# Reading an antibody interface with mitomycin resistance protein

The starting design is an antibody Fv, a pair of heavy and light variable domains, set against a largely helical patch of a bacterial mitomycin resistance protein.

Target sequence: MAASIEISSLKRAGNLQDLISVGPATLRDFELLGIRSVAQLAKSNPSKMYRRLCELTGETQDICCLDVFQAAVAQARSPRLAPEKSVWWYWSRKRKARRGKA

Starting design: VH: EVQLVQSGAEVKKPGESLKISCKGSGYDFTSDMIGWVRQMPGKGLEWMGIIYPLGSVTRYSPSFQGQVTISADKSITTAYLQWSSLKASDTAMYYCARVELETGYNYWGQGTLVTVSS VL: DIVMTQTPLSSPVTLGQPASISCRSSQSLLFLGDIDDLSWLQQRPGQPPRLLIYDASTRFSGVPDRFSGSGAGTDFTLKISRVEAEDVGVYYCMQLYQHPYTFGGGTKVEIK

Predicted structure:
């Protein structure tokens, strides 16, 4: 007997809070950045978002914030995104592989 | 359409105060920043600082820190640049610019000429 | 502070011929291995600056395709493929990598 899994995440997310990897802290970051919709997020660059967040708070943010932004922007841009790209640690591993270290 | 409209030209004497304005329209004023740039007569561009109206956060170039105040009033979508005591060396053209996350300094005001002389 | 050095200071050009403007930064403008934080601005006589190129090579909306940006890291180039009379003015590079943001000294393009 296979368990029935409700795959509501396969539909395009209509709200920022529905994005995978996006929790309350990230929603507050979006508010600071002036990002109010999935459509706005789709037009944004994760590296620029991270830089501006650091500027706004006056502090170097945890680099995992960049990985979360990558996951969020990818979902905003692609309604049929491969599920593994919705999780922030996919982007963390990709970033670490590009730098040759962890 | 995106527009930045600056207040008119000013003729002042040394020691006087001044506050010039930059009114944004055609976009969500709180989604973007406003930068201020000085151009002395016949010279290049100098970055003065930036304001994040949403968070009321201001950052200054070290060359202008303590020399000017940058502020904004979100309710009327207006940024300000002000001096408490003008010097003759403050004679310049002053520009405001919209600083969008993606494109940077994408739209500029028409400029405000400030002339400070005895 | 990041120093931006532009060459040439003046570029007299025959109408319809290309112009090339160089900008060098005192340190890399490549942010997180992803974005070169360099913009090109045009200032026509008596006018405010106007954005031409951002992220080193991306043309801003409404900018004619005769303008192109290239380069990376510390060395950047603005090219005008066929100079028109309306292209007369001063061109500035601007780094957006870190505060304080800084400009190159400008390159005057004029018709000879």
């Amino acid at each position: 007997m296979a368990a029935s899994i409700e795959i509501s995440s396969l539909k395009r997310a209509g709200n920022l809070q529905d994005l995978i990897s996006v929790g309350p802290a990230t929603l507050r970051d979006f508010e600071l950045l002036g990002i109010r919709s999935v459509a706005q997020l789709a037009k944004s660059n994760p590296s620029k978002m991270y830089r501006r967040l650091c500027e706004l708070t006056g502090e170097t943010q945890d680099i995992c914030c960049l990985d979360v932004f990558q996951a969020a922007v990818a979902q905003a841009r692609s309604p049929r995104l491969a599920p593994e790209k919705s999780v922030w640690w996919y982007w963390s591993r990709k970033r670490k592989a590009r730098r040759g270290k962890a | 359409e995106v527009q930045l409209v600056q207040s008119g030209a000013e003729v002042k004497k040394p020691g006087e105060s001044l506050k010039i304005s930059c009114k944004g329209s055609g976009y969500d004023f709180t989604s973007d920043m406003i930068g201020w740039v000085r151009q002395m007569p016949g010279k290049g561009l100098e970055w003065m600082g930036i304001i994040y109206p949403l968070g009321s956060v201001t950052r200054y170039s070290p060359s202008f820190q303590g020399q000017v105040t940058i502020s904004a009033d979100k309710s009327i979508t207006t940024a300000y640049l002000q001096w408490s005591s003008l010097k003759a060396s403050d004679t310049a053209m002053y520009y405001c610019a919209r600083v969008e996350l993606e494109t940077g300094y994408n739209y500029w005001g028409q400029g405000t000429l400030v002339t400070v002389s005895s | 502070d990041i120093v931006m050095t532009q060459t040439p200071l003046s570029s007299p050009v025959t109408l319809g011929q290309p112009a090339s403007i160089s900008c060098r930064s005192s340190q890399s403008l490549l942010f997180l291995g992803d974005i070169d934080d360099l913009s090109w601005l045009q200032q026509r006589p008596g006018q405010p600056p106007r954005l031409l190129i951002y992220d080193a090579s991306t043309r801003f909306s409404g900018v004619p395709d005769r303008f192109s940006g290239s380069g990376a890291g510390t060395d950047f180039t603005l090219k005008i493929s066929r100079v028109e009379a309306e292209d007369v003015g001063v061109y500035y590079c601007m780094q957006l990598y870190q505060h304080p943001y800084t400009f190159g000294g400008g390159t005057k393009v004029e018709i000879k």

All structures and binding effects here are computed predictions, not measurements. Residues are numbered sequentially along each chain, without an antibody numbering scheme.

At the center, heavy L101 rests against target K48, M49 and R52. Heavy D28, T30 and S31 gather around target R36, while heavy Y52 and R59 reach target L56 and E55. The first light-chain loop covers target S47 and R51, and light D37 and D55 form salt bridges with target R51 and K48, respectively.

## Heavy S31Q

With heavy S31Q, the binder is expected to bind about as tightly as the start. Serine hydrogen-bonds to target R36, whereas the longer glutamine reaches target Q40. Trading one polar contact for another appears to gain nothing, so the start remains the current lead.

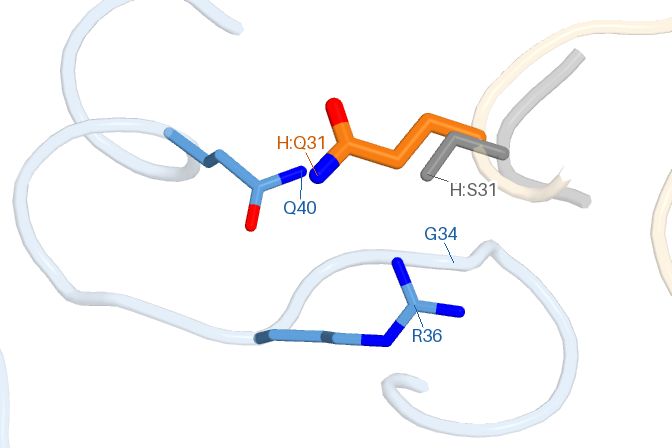
Heavy S31Q, with the old side chain in gray, the new one in orange, and target G34, R36 and Q40 in blue. In every panel, a dashed line is a polar contact in that particular model; the text goes by what most predictions agree on, which may be fewer bonds.

## Light I35P

The light I35P variant is predicted to bind less strongly than the current lead. Isoleucine lies against target N45, S47 and K48, but the proline variant cannot be placed reliably. Proline restricts the backbone and offers less reach, either of which might spoil that fit.

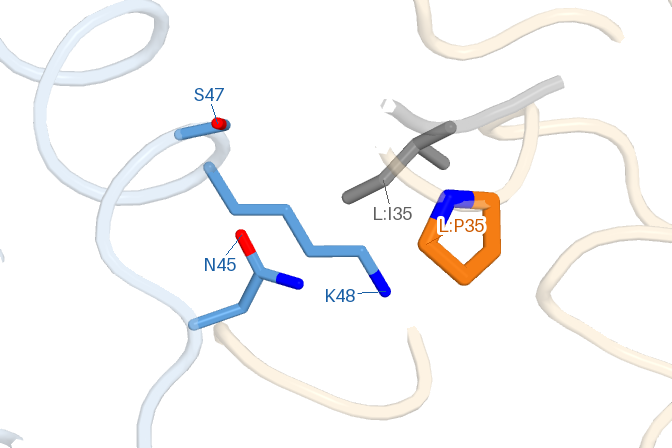
Light I35P beside target N45, S47 and K48.

## Heavy R59Y

For the heavy R59Y variant, predicted binding deteriorates sharply. Arginine donates a hydrogen bond to the backbone of target E55. A rigid tyrosine may be unable to reproduce it, though there is no dependable structure to check.

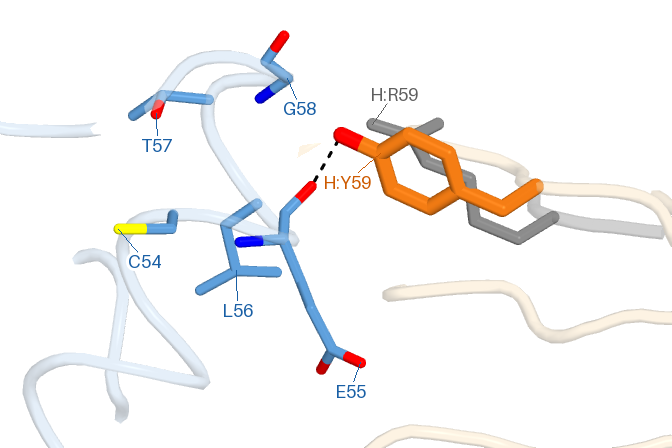
Heavy R59Y near target E55, L56 and T57.

## Light F31Y and I35F

With light F31Y and I35F, the binder is expected to bind more tightly, and this variant becomes the current lead. Tyrosine keeps the old ring's contacts with target S47 and R51. The new phenylalanine stays against target S47 and K48 but leaves N45, and light L32 loses target L66. Broad aromatic faces may suit the long lysine and arginine side chains here, but neither replacement can be credited alone.

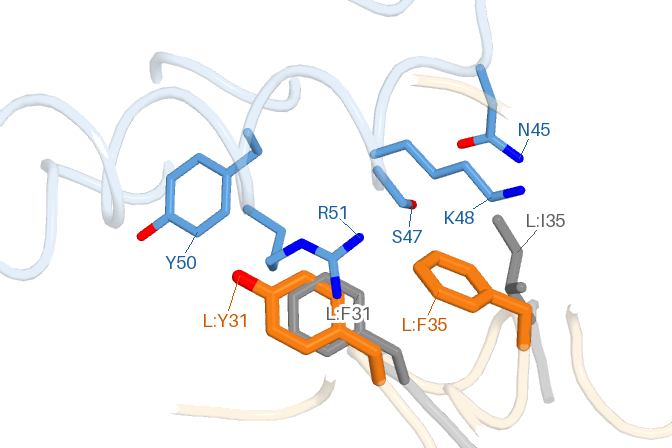
Light F31Y and I35F with target S47, K48 and R51.

## Light Y101R

The light Y101R variant is predicted to bind more strongly than the current lead, and takes its place. A hydrogen bond to target E55 becomes a salt bridge, although the arginine also sits near positively charged target R51. Light L32 gains a backbone hydrogen bond to target R98. The benefit could come from these contacts or simply from removing the tyrosine ring.

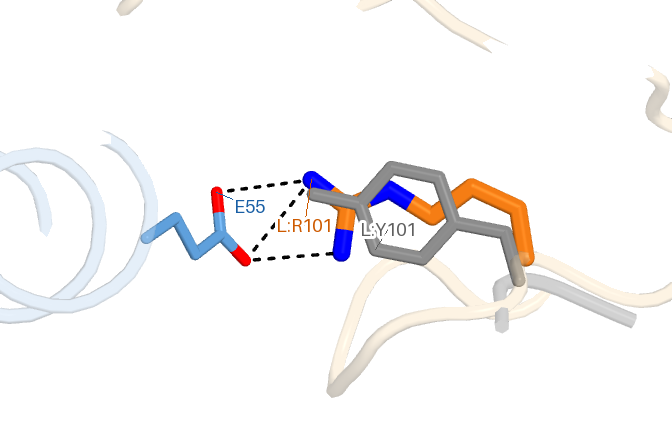
Light Y101R beside target E55.

## Heavy L101Y and E102R

For heavy L101Y with E102R, computed binding falls steeply. In the current lead, leucine nestles against target K48, M49 and R52, while the glutamate residue touches target S44 and hydrogen-bonds to N45 and K48. The variant yields no trustworthy arrangement. Extra bulk and a positive charge near target K48 are both plausible causes.

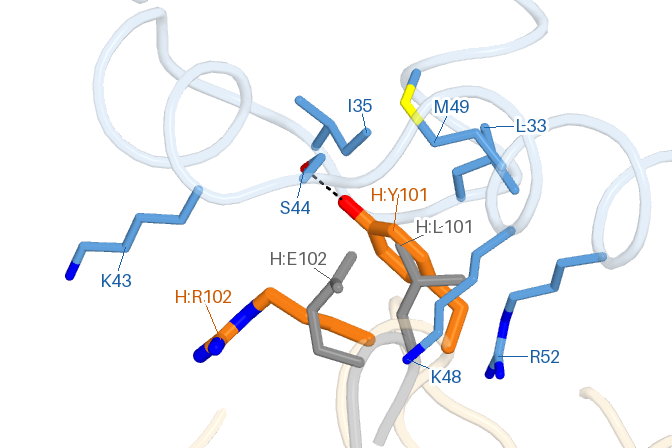
Heavy L101Y and E102R among target S44, K48, M49 and R52.

## Heavy T30S and L101F

With heavy T30S and L101F, the binder is expected to bind less tightly. Serine drops threonine's hydrogen bond to target R36. Phenylalanine keeps leucine's partners and adds target I35 and S44, but contacts disappear elsewhere: heavy R59 with target L56, light L32 with target R98, and light H99 with target E55. The ring may shift how the binder sits, though this pair cannot separate the two effects.

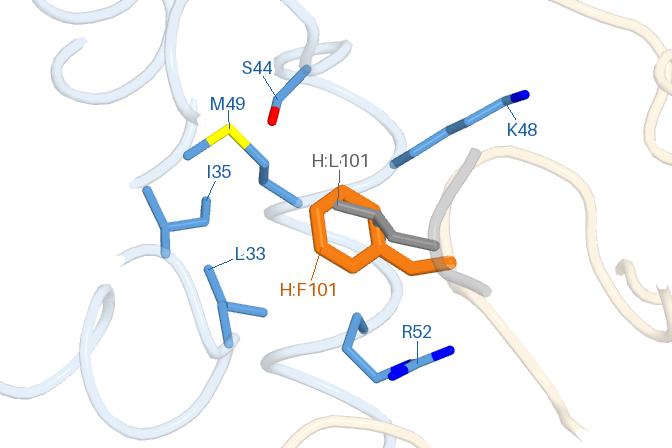
Heavy L101F among target I35, S44, K48, M49 and R52.

## Heavy Y52V

The heavy Y52V variant is modelled as binding less strongly than the current lead. Tyrosine touches target L32 and L56 and hydrogen-bonds to the backbone of target L32 and G34. Valine retains only the L56 contact, and heavy R59 and light L32 also lose hydrogen bonds. A short side chain without a hydroxyl probably cannot span this site.

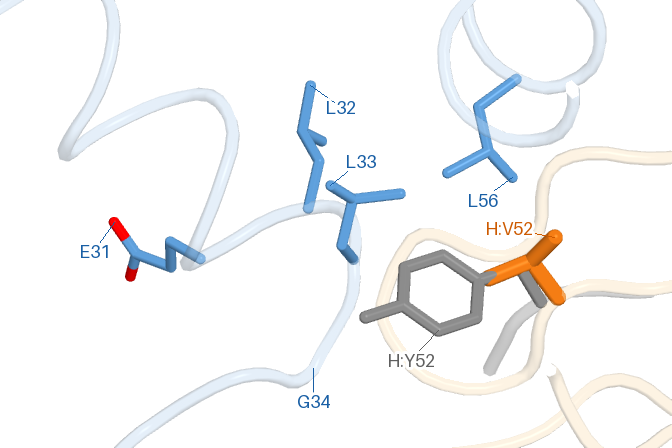
Heavy Y52V with target L32, G34 and L56.

## Light D55Y and Q98R

For light D55Y with Q98R, predicted binding is far weaker. The aspartate pairs with target K48, while the glutamine has no consistent partner. Losing that salt bridge is the natural suspect, but the variant's placement is uncertain, and the added positive charge could also hurt.

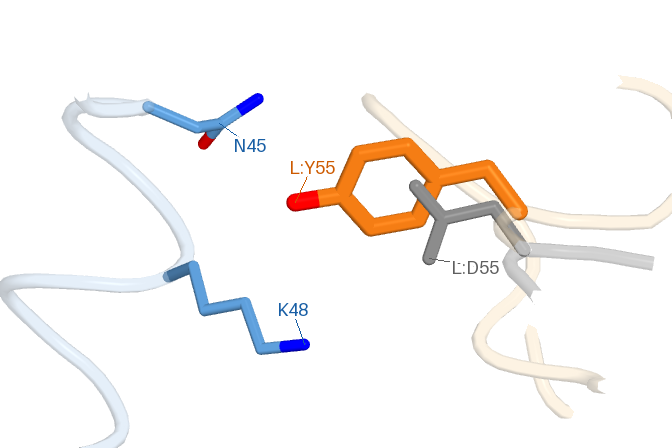
Light D55Y near target N45 and K48.

## Light H99L

With light H99L, the binder is expected to bind more tightly, so the replacement joins the current lead. Both side chains lean on target E55, and leucine may better suit its hydrocarbon portion. Yet light L32 loses its bond to target R98, and light F35 loses a contact with target R51, so the contacts do not readily explain the gain.

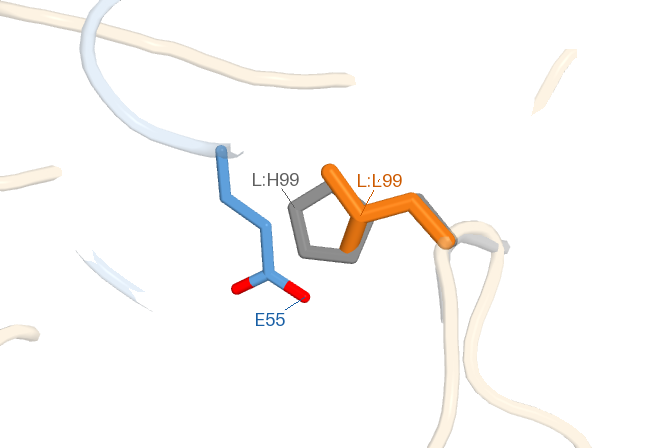
Light H99L beside target E55.

## Heavy L101Y

The heavy L101Y variant is predicted to bind much less strongly than the current lead. Tyrosine keeps leucine's partners and adds a hydrogen bond to target S44. However, heavy Y52 loses its bond to target G34, and heavy V57 leaves target L56. Accommodating a ring here seems to disturb the neighboring loop.

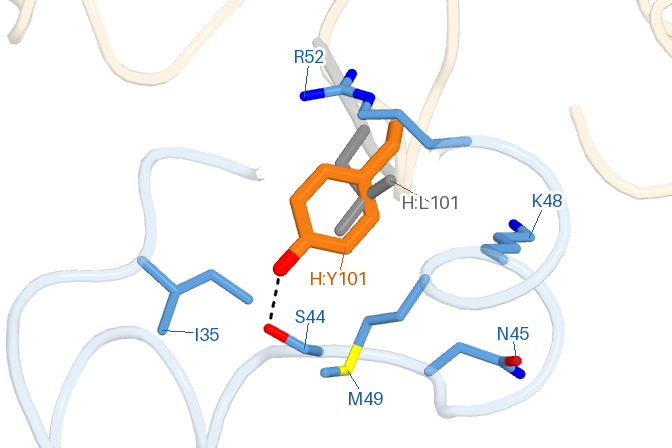
Heavy L101Y among target S44, K48, M49 and R52.

## Heavy L101S

For the heavy L101S variant, modelled binding deteriorates greatly. Serine makes hydrogen bonds with target R51 and R52 but gives up leucine's packing. Target R52 exchanges a backbone bond from heavy V99 for one from heavy S31, and heavy E102 loses contacts with target S44 and N45. New polar bonds apparently cannot replace a well-fitted nonpolar side chain.

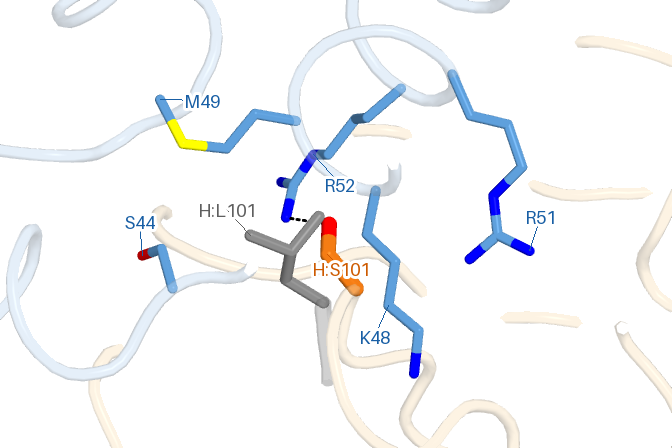
Heavy L101S with target K48, M49, R51 and R52.

## Heavy E102M

With heavy E102M, the binder is expected to bind about as tightly, and the current lead keeps glutamate. Methionine preserves the packing against target S44 and N45 and the backbone bond to target K48. The hydrogen bond to target N45 goes, while light L32 gains target L66. Shape and backbone position may matter more here than negative charge.

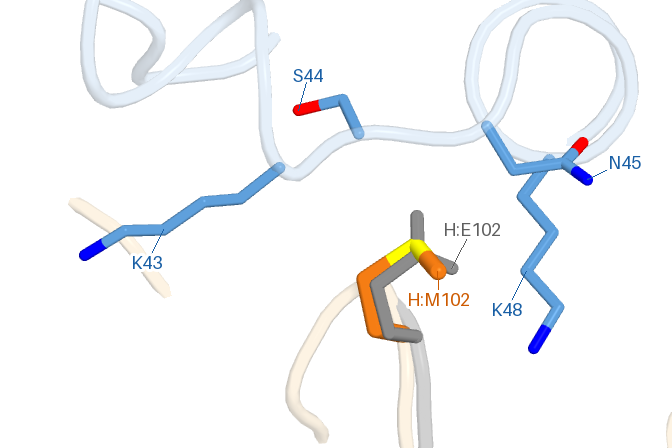
Heavy E102M beside target S44, N45 and K48.

## Light Y31N and F35W

The variant with light Y31N and F35W is predicted to bind far less strongly than the current lead. Asparagine leaves target S47 and hydrogen-bonds to target R51, which also gains contacts from the tryptophan and light L32 and Y97. Meanwhile, light D37 loses its salt bridge, and light D34 and heavy V99 lose bonds to target N45 and R52. Shrinking one side chain while enlarging its neighbor may rearrange the loop unfavorably.

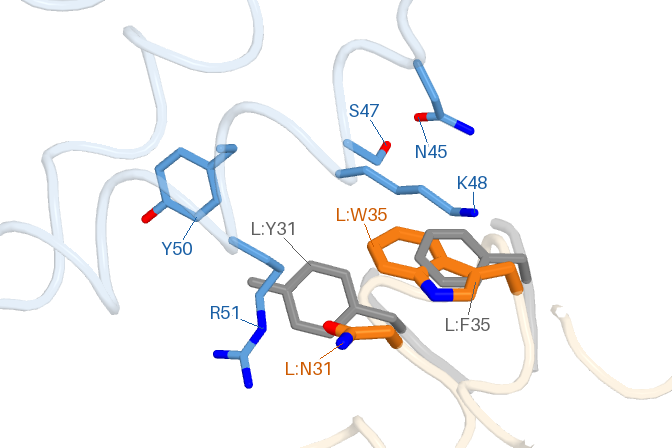
Light Y31N and F35W with target S47, K48 and R51.

## Heavy M33G and light D37P

For heavy M33G with light D37P, predicted binding improves, and both enter the current lead. Methionine's packing against target R52 and L56 and aspartate's salt bridge to target R51 give way to glancing contacts. Heavy Y52 shifts from target L32 and G34 to target R52 and E55, and heavy S31 gains a backbone bond to target R52. Glycine may make room for this shift and proline may steady its loop, but their separate contributions are unknown.

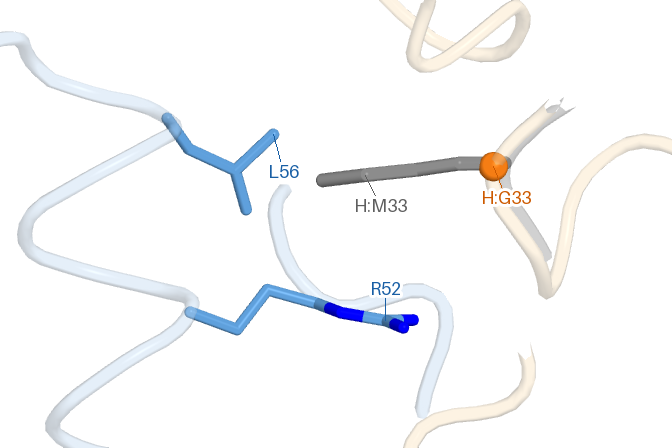
Heavy M33G near target R52 and L56.

## Light R101A

The light R101A variant is modelled as binding about as strongly as the current lead, which keeps arginine. Alanine removes both the salt bridge to target E55 and the repulsion from target R51. These may roughly cancel, suggesting that the earlier gain here owes something to removing tyrosine.

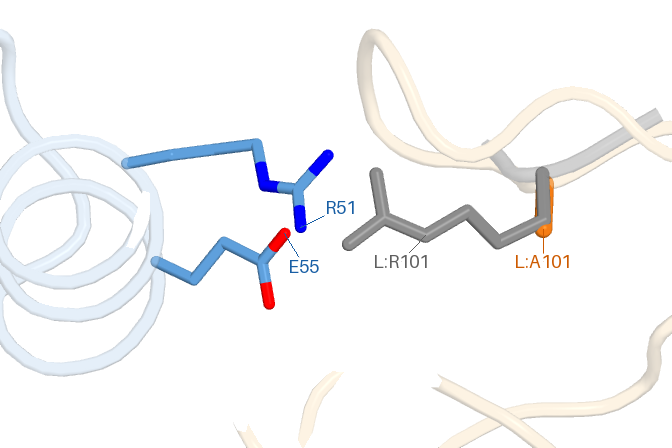
Light R101A with target R51 and E55.

## Heavy T30S

For heavy T30S alone, predicted binding is essentially unchanged, and the current lead keeps threonine. Serine only grazes target R36, so threonine's hydrogen bond looks dispensable. This points toward heavy L101F as the liability in the earlier pair, although the surrounding sequence now differs.

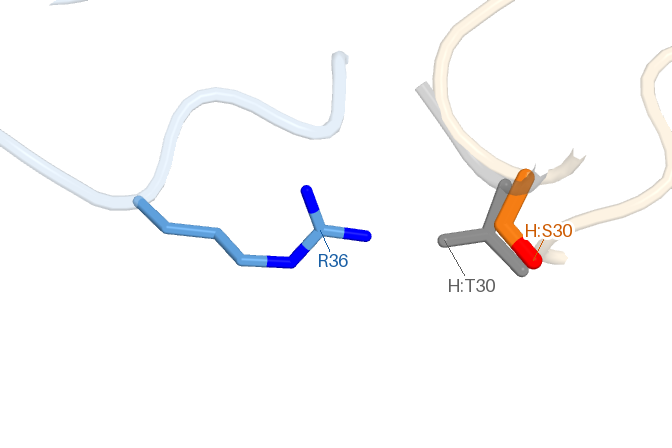
Heavy T30S beside target R36.

## The final design

The best design overall carries heavy M33G and light F31Y, I35F, D37P, H99L and Y101R. It is predicted to bind far more strongly than the start, with a confidently modelled interface.

Final design: VH: EVQLVQSGAEVKKPGESLKISCKGSGYDFTSDGIGWVRQMPGKGLEWMGIIYPLGSVTRYSPSFQGQVTISADKSITTAYLQWSSLKASDTAMYYCARVELETGYNYWGQGTLVTVSS VL: DIVMTQTPLSSPVTLGQPASISCRSSQSLLYLGDFDPLSWLQQRPGQPPRLLIYDASTRFSGVPDRFSGSGAGTDFTLKISRVEAEDVGVYYCMQLYQLPRTFGGGTKVEIK

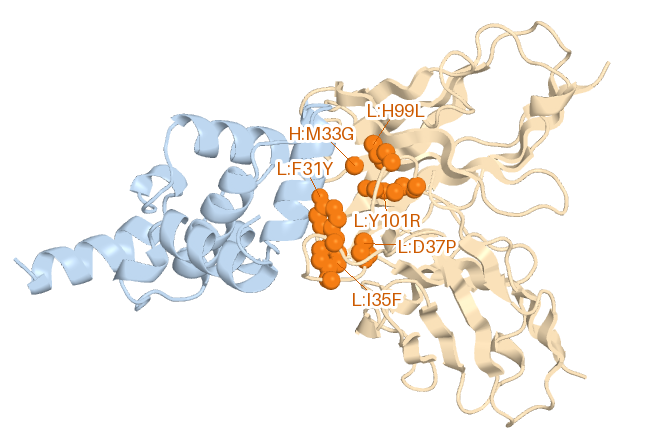
The final complex, with the target in pale blue, the binder in pale orange, and side chains that differ from the start as orange spheres.

## What this target wants

The predictions favor a medium-sized nonpolar side chain at heavy 101, where leucine fits against target K48, M49 and R52. Around it, they favor tyrosine at heavy 52, arginine at heavy 59 to reach the target backbone, and leucine at light 99 against target E55. Tyrosine and phenylalanine at light 31 and 35 together cover target S47, K48 and R51, and aspartate at light 55 probably helps by pairing with that lysine. Heavy G33 and light P37 are supported only as a pair.

Heavy 30, 31 and 102 and light 101 allow some latitude. The predictions argue against an aromatic or small polar residue at heavy 101, valine at heavy 52, tyrosine at heavy 59, proline at light 35, and asparagine with tryptophan at light 31 and 35. Above all, they discourage adding local contacts at the expense of the fit across the rest of the interface.